Reading side chains at the interface of a minibinder and a Nocardia amino acid transporter

The target is an amino acid transporter from Nocardia, possibly just one domain of it: MTPTAVASMLSEFTAPWWVCGGWAIDAFTDSPRVHSDIDVAMFRTDLPALRKALDGYLHIWSAGPDGIRPLDERFPEMPDSAEQVWLRRDAMSPWLLDVLLTPDRDGAWVNKRDDSWVAPLDQVTWVDAAGIRYLNPELVLIFKVKHARPKDRTDLERAWPKLNDAQRTTLRTYVDRHHPTHGWLPLMT

The starting binder is a helical miniprotein of 64 residues: MTEEDVEKMTDEDRKLFYRYYQGLATEEETKKVEELFKKYGLEDDPEGRFELAKLIQKYIQENQ

The site centres on the target's W86 and L97, in strands, and W95, in a loop. Around them lie the target's acidic D37, D39, E83 and D98, its basic R88, and its loops G64 to G67 and A91 to P94. The binder presents Y20, Y21 and Q22 from helix 2, and P46, R49, F50, A53 and Q57 from helix 4.

Every structure and outcome here is a computed prediction, with no laboratory measurement behind it. Each design is made from, and compared with, the best so far, called the baseline.

Does Q22S+F50K damage the interface? Yes, predicted binding suffers badly. In the baseline, the binder's Q22 hydrogen-bonds to target R88 and the A91 backbone, while F50 rests against target W86, W95, L97 and D98. The mutant cannot be placed reliably. Serine may be too short and lysine costly to bury, but the pair does not separate these effects.

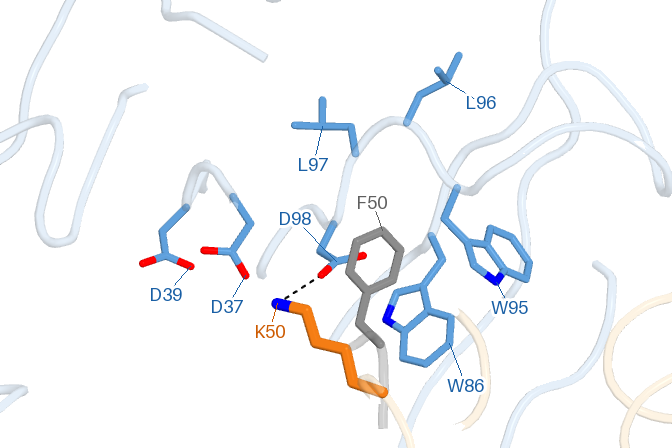
F50K, with the old side chain gray, the new one orange, and target residues including W86, W95 and L97 blue. Dashes in these pictures mark polar contacts in a single prediction; only those that persist from model to model count as bonds in the text.

Gain, loss or no change from P46S? A predicted gain, and this design becomes the baseline. The helix 4 proline lies against target Q84, whereas serine only grazes Q84 and D98. The binder's Q57 also loses its hydrogen bond to the target's S93 backbone. These contacts do not explain the improvement.

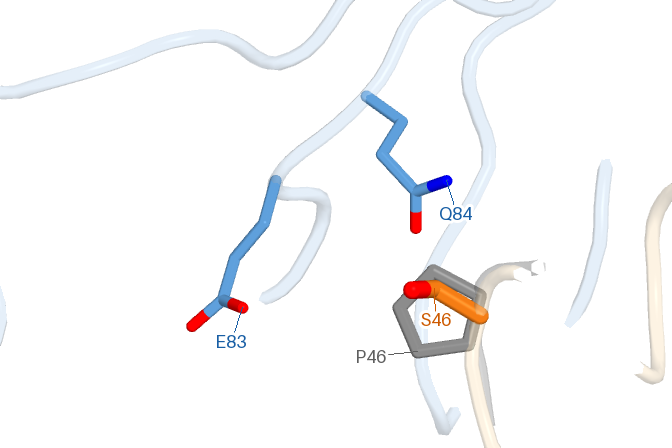
P46S beside target E83 and Q84.

Does Q22D+F50W undermine what the baseline does well? Yes, modelled binding is far worse. Binder position 22 trades a hydrogen bond to the target's A91 backbone for a salt bridge with R88. Tryptophan keeps phenylalanine's partners, adds target L96 and hydrogen-bonds to target D37, while the binder's K54 and Q57 gain polar contacts. None of this accounts for the loss, though crowding by the larger ring or stripping water from aspartate could carry a cost.

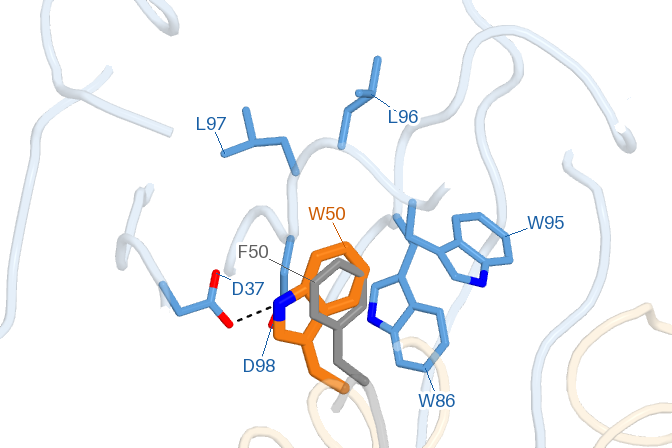
F50W among target D37, W86, W95, L96, L97 and D98.

Is R49L+Q57I good or bad for binding? Very bad, the prediction says, and no dependable arrangement emerges. The binder's R49 lies on target W86 in the baseline, and Q57 brushes target R88 and the A91 to P94 loop. Both mutations put hydrocarbon in place of polar groups on helix 4, which may suit the site's polar rim poorly.

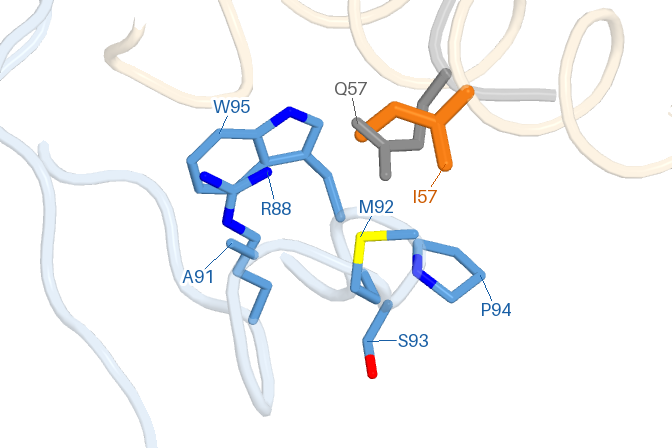
Q57I near target R88 and residues A91 to W95.

Is the Q22N+Q57V design expected to bind worse? Yes, far worse, with its position on the target left uncertain. Asparagine keeps the amide of the binder's Q22 but may fall short of the target's A91 backbone. Valine, which helices accommodate poorly, replaces a glutamine skimming the same loop. Either mutation could be responsible.

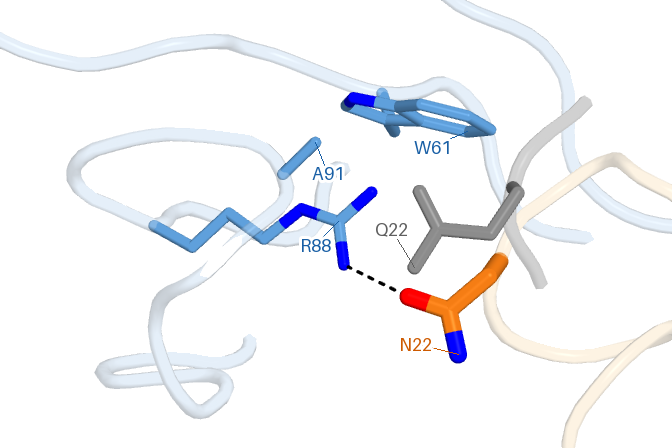
Q22N near target W61, R88 and A91.

True or false: Y18M+Q22I would outperform the baseline? False, it is predicted to fall far behind, without a convincing docked structure. On helix 2, the binder's Y18 only grazes target A91 and M92, while Q22 makes a hydrogen bond to the A91 backbone that an isoleucine side chain cannot. That makes Q22I a plausible culprit, although Y18M is not cleared.

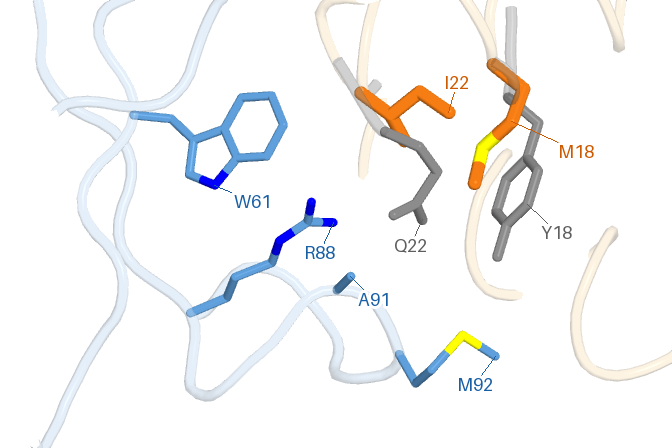
Y18M and Q22I with target W61, R88, A91 and M92.

Does A53E harm the interface? Yes, computed binding drops sharply, and the binder finds no settled position. Its A53, on helix 4, sits directly against target W86. Since this mutation comes alone, the loss belongs to it. The likely reason is that a space fitting a methyl group cannot take a longer, charged side chain.

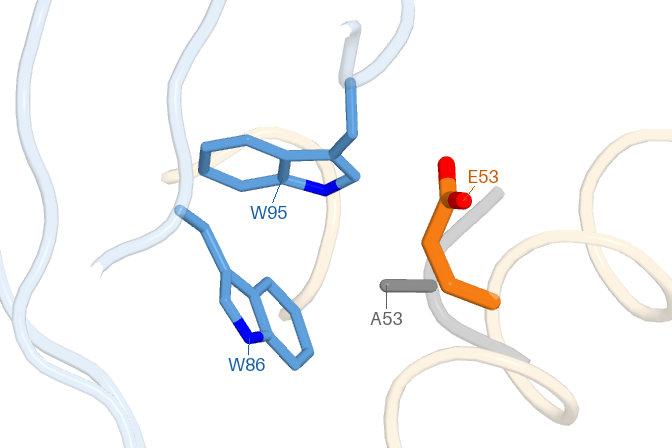
A53E beside target W86 and W95.

Does Y21F+E34K raise predicted binding, lower it or leave it level? It raises it, and both mutations join P46S in the baseline. Without its hydroxyl, the binder's ring at 21 stays on target W86 but leaves I68. On helix 3, E34 hardly reaches target P65, whereas K34 hydrogen-bonds to its backbone and brings positive charge near target D66. Either change could help.

Elsewhere, the binder's R49 gains contact with target P65 and a salt bridge with E83. Binder Q57 regains the target's S93 backbone, while Q22 releases that of A91.

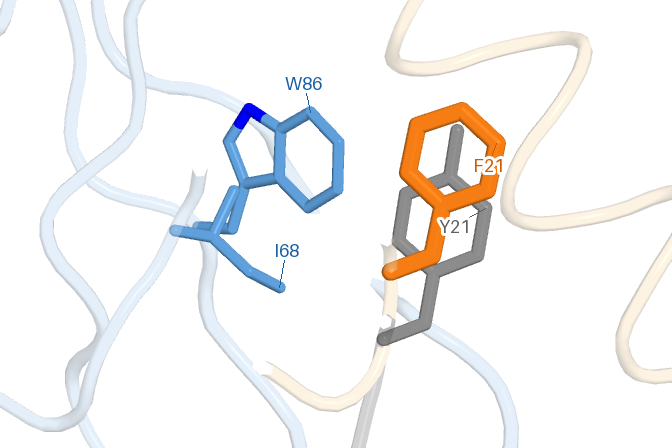
Y21F beside target I68 and W86.

Does K34N+F50K erode the baseline's strengths? Yes, severely in the prediction, which offers no trustworthy complex. Asparagine may be too short to reach the target's P65 backbone as K34 does, and lysine at binder position 50 removes the ring lying against target W86 and W95. F50K again accompanies a large loss, but again with a partner.

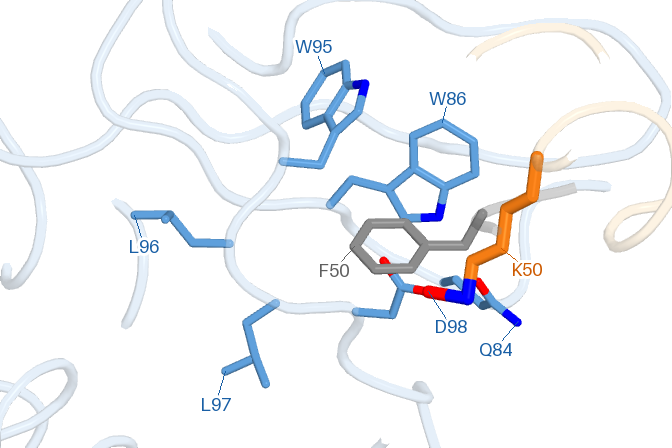
F50K with target Q84, W86 and W95 to D98.

Good or bad for predicted binding: R49L+F50K? Bad, by a wide margin, and the new contacts cannot be read reliably. Leucine cannot reproduce the salt bridge from the binder's R49 to target E83, and lysine is a poor substitute for F50 against the target's tryptophans. Shifting the positive charge one residue along helix 4 plausibly mismatches both positions.

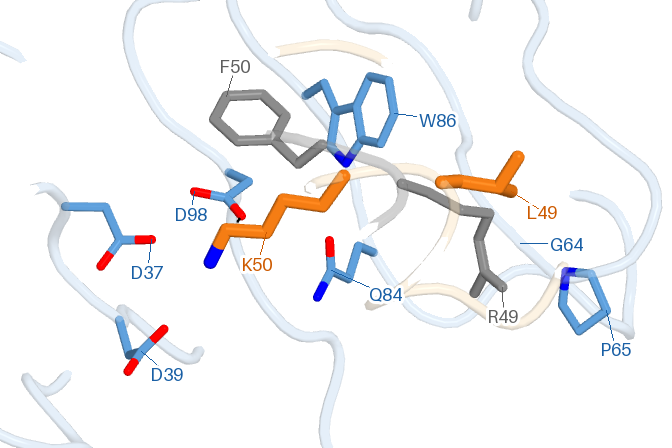
R49L and F50K with target residues including G64, P65, W86 and D98.

Will A53E bind worse when made on the baseline that carries F21 and K34? Yes, it is expected to bind far worse, again with no secure placement. The binder's A53 still rests on target W86, so the mutations elsewhere apparently leave this spot no more welcoming to glutamate.

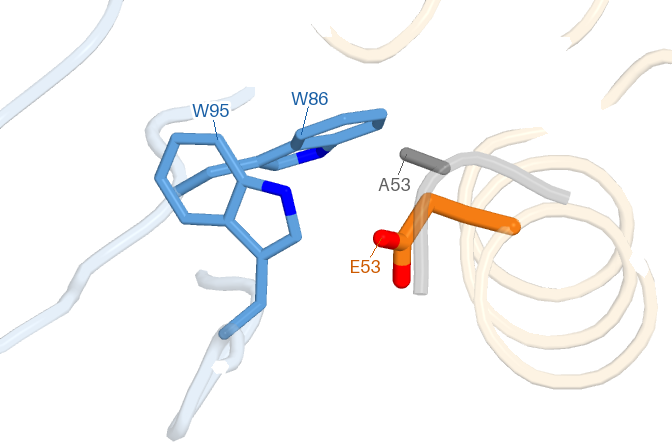
A53E with target tryptophans W86 and W95.

True or false: F21L would beat the baseline? False, it is predicted to underperform. The binder's F21 presses against target W86, whereas leucine only skims I68, W86 and W95. Binder R49 gains a hydrogen bond to the target's G64 backbone, evidently without making up the difference. Hydrophobicity alone seems insufficient at 21, where a broad, flat ring probably fits the tryptophan better.

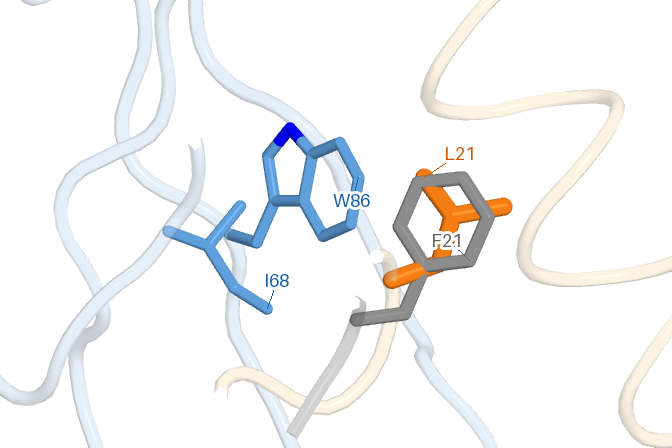
F21L beside target I68 and W86.

Would Q22S+R49L damage the interface? Yes, predicted binding suffers. Serine loses the hydrogen bond from the binder's Q22 to target R88 and merely brushes target W61. Leucine gives up R49's hold on target P65 and E83, keeping only faint contact with W86. Binder F21 gains target I68, while S46 slips off target Q84. Both long polar side chains look useful, though their shares remain unknown.

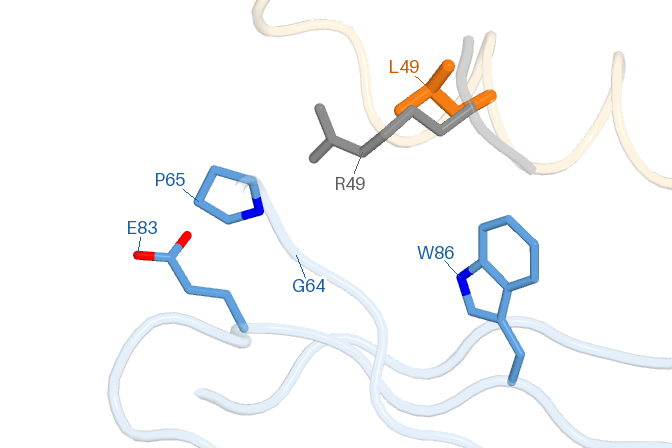
R49L among target G64, P65, E83 and W86.

Which way, if either, does Y20F+S46P move predicted binding? Upward, so this design becomes the baseline. The binder's Y20 lies against target G67, and phenylalanine extends that contact to D66. The restored P46 touches target E83 as well as Q84, and binder T30 now meets target D66. Closer packing along this loop may help, but neither mutation is isolated, and serine's earlier advantage cautions against a general preference for proline.

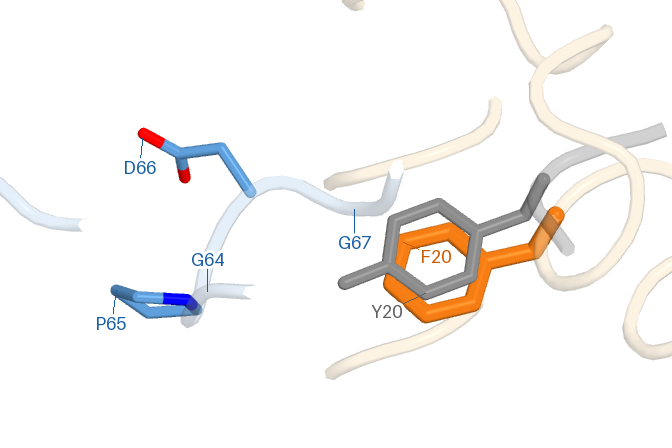
Y20F along target G64, P65, D66 and G67.

Does F50K by itself undermine the baseline? Yes, modelled binding is far weaker, and no reliable complex results. The binder loses the ring nestled among target W86, W95, L97 and D98. Nearby acidic residues apparently cannot repay the cost of burying lysine there. This mutation is enough for a large loss, so the earlier pairs containing it say little about its partners.

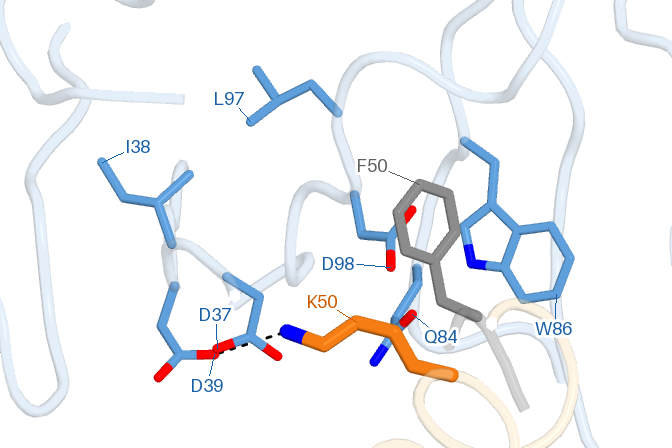
F50K with target residues including D37, D39, W86, L97 and D98.

Is F21M+K34Q good or bad for binding? Very bad, as computed. Methionine at binder position 21 loses the ring's contact with target W86 and only grazes W61, I68 and W95. The binder's K34, which in this baseline forms a salt bridge with target D66, gives way to a neutral glutamine hydrogen-bonded to the P65 backbone. Binder F20 also leaves D66. Lost aromatic packing and lost charge pairing may both contribute.

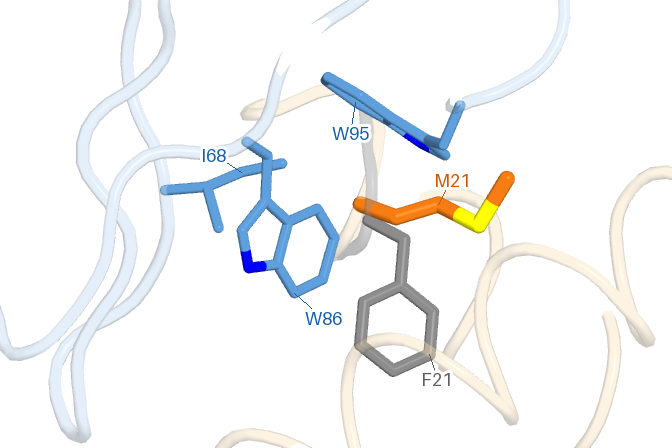
F21M near target I68, W86 and W95.

Is F50K+Q57I predicted to bind worse? Yes, far worse, and its docking is unresolved. The binder loses both the ring against the target's tryptophans and the amide that hydrogen-bonds to the target's S93 backbone. Because F50K alone is so damaging on this baseline, the separate cost of Q57I cannot be judged.

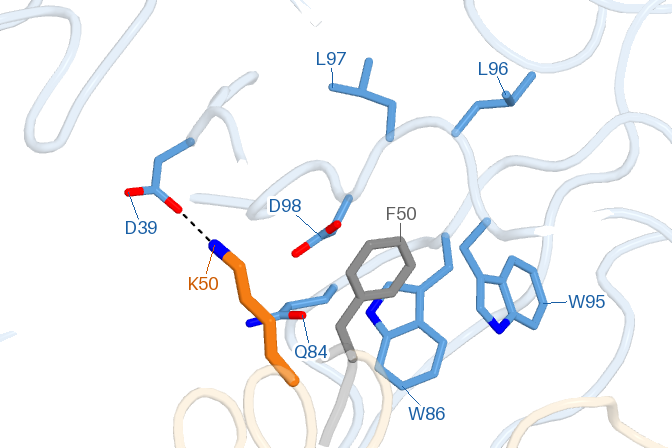
F50K amid target residues including Q84, W86, W95 and L97.

The best design overall carries Y20F+Y21F+E34K relative to the start, with position 46 back at proline. Its interface is modelled with confidence, and it is predicted to bind far better than the starting binder.

Its sequence is: MTEEDVEKMTDEDRKLFYRFFQGLATEEETKKVKELFKKYGLEDDPEGRFELAKLIQKYIQENQ

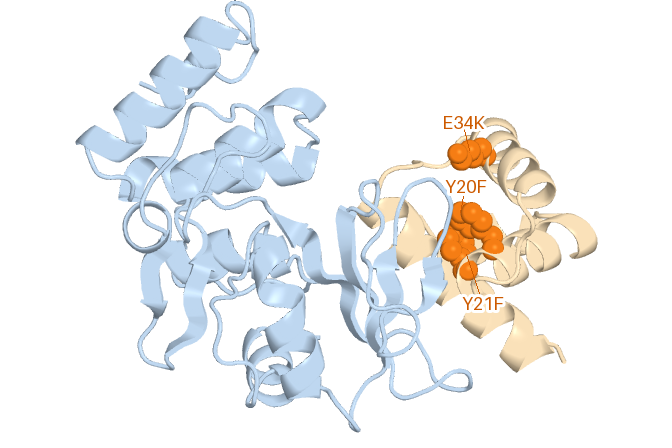
The whole final complex, with the target pale blue, the binder pale orange and side chains that differ from the start as orange spheres.

The predictions favor a binder that covers target W86 and its hydrophobic neighbours with phenylalanines at 21 and 50 and a small alanine at 53. Single mutations give the clearest warnings: avoid lysine at 50, glutamate at 53 and, less severely, leucine at 21.

Around that core, the evidence comes from paired mutations and is less certain. The favored binder places F20 and a positive K34 against the target's D66 loop, and keeps long polar side chains elsewhere: Q22 for target R88, R49 for the target's G64 and P65 backbone, and Q57 for its S93 backbone. Binder position 46 accepts proline or serine, depending on context. Extra contacts alone are a poor guide, as Q22D+F50W shows, and the predictions prefer a snug aromatic centre with polar groups that reach the rim.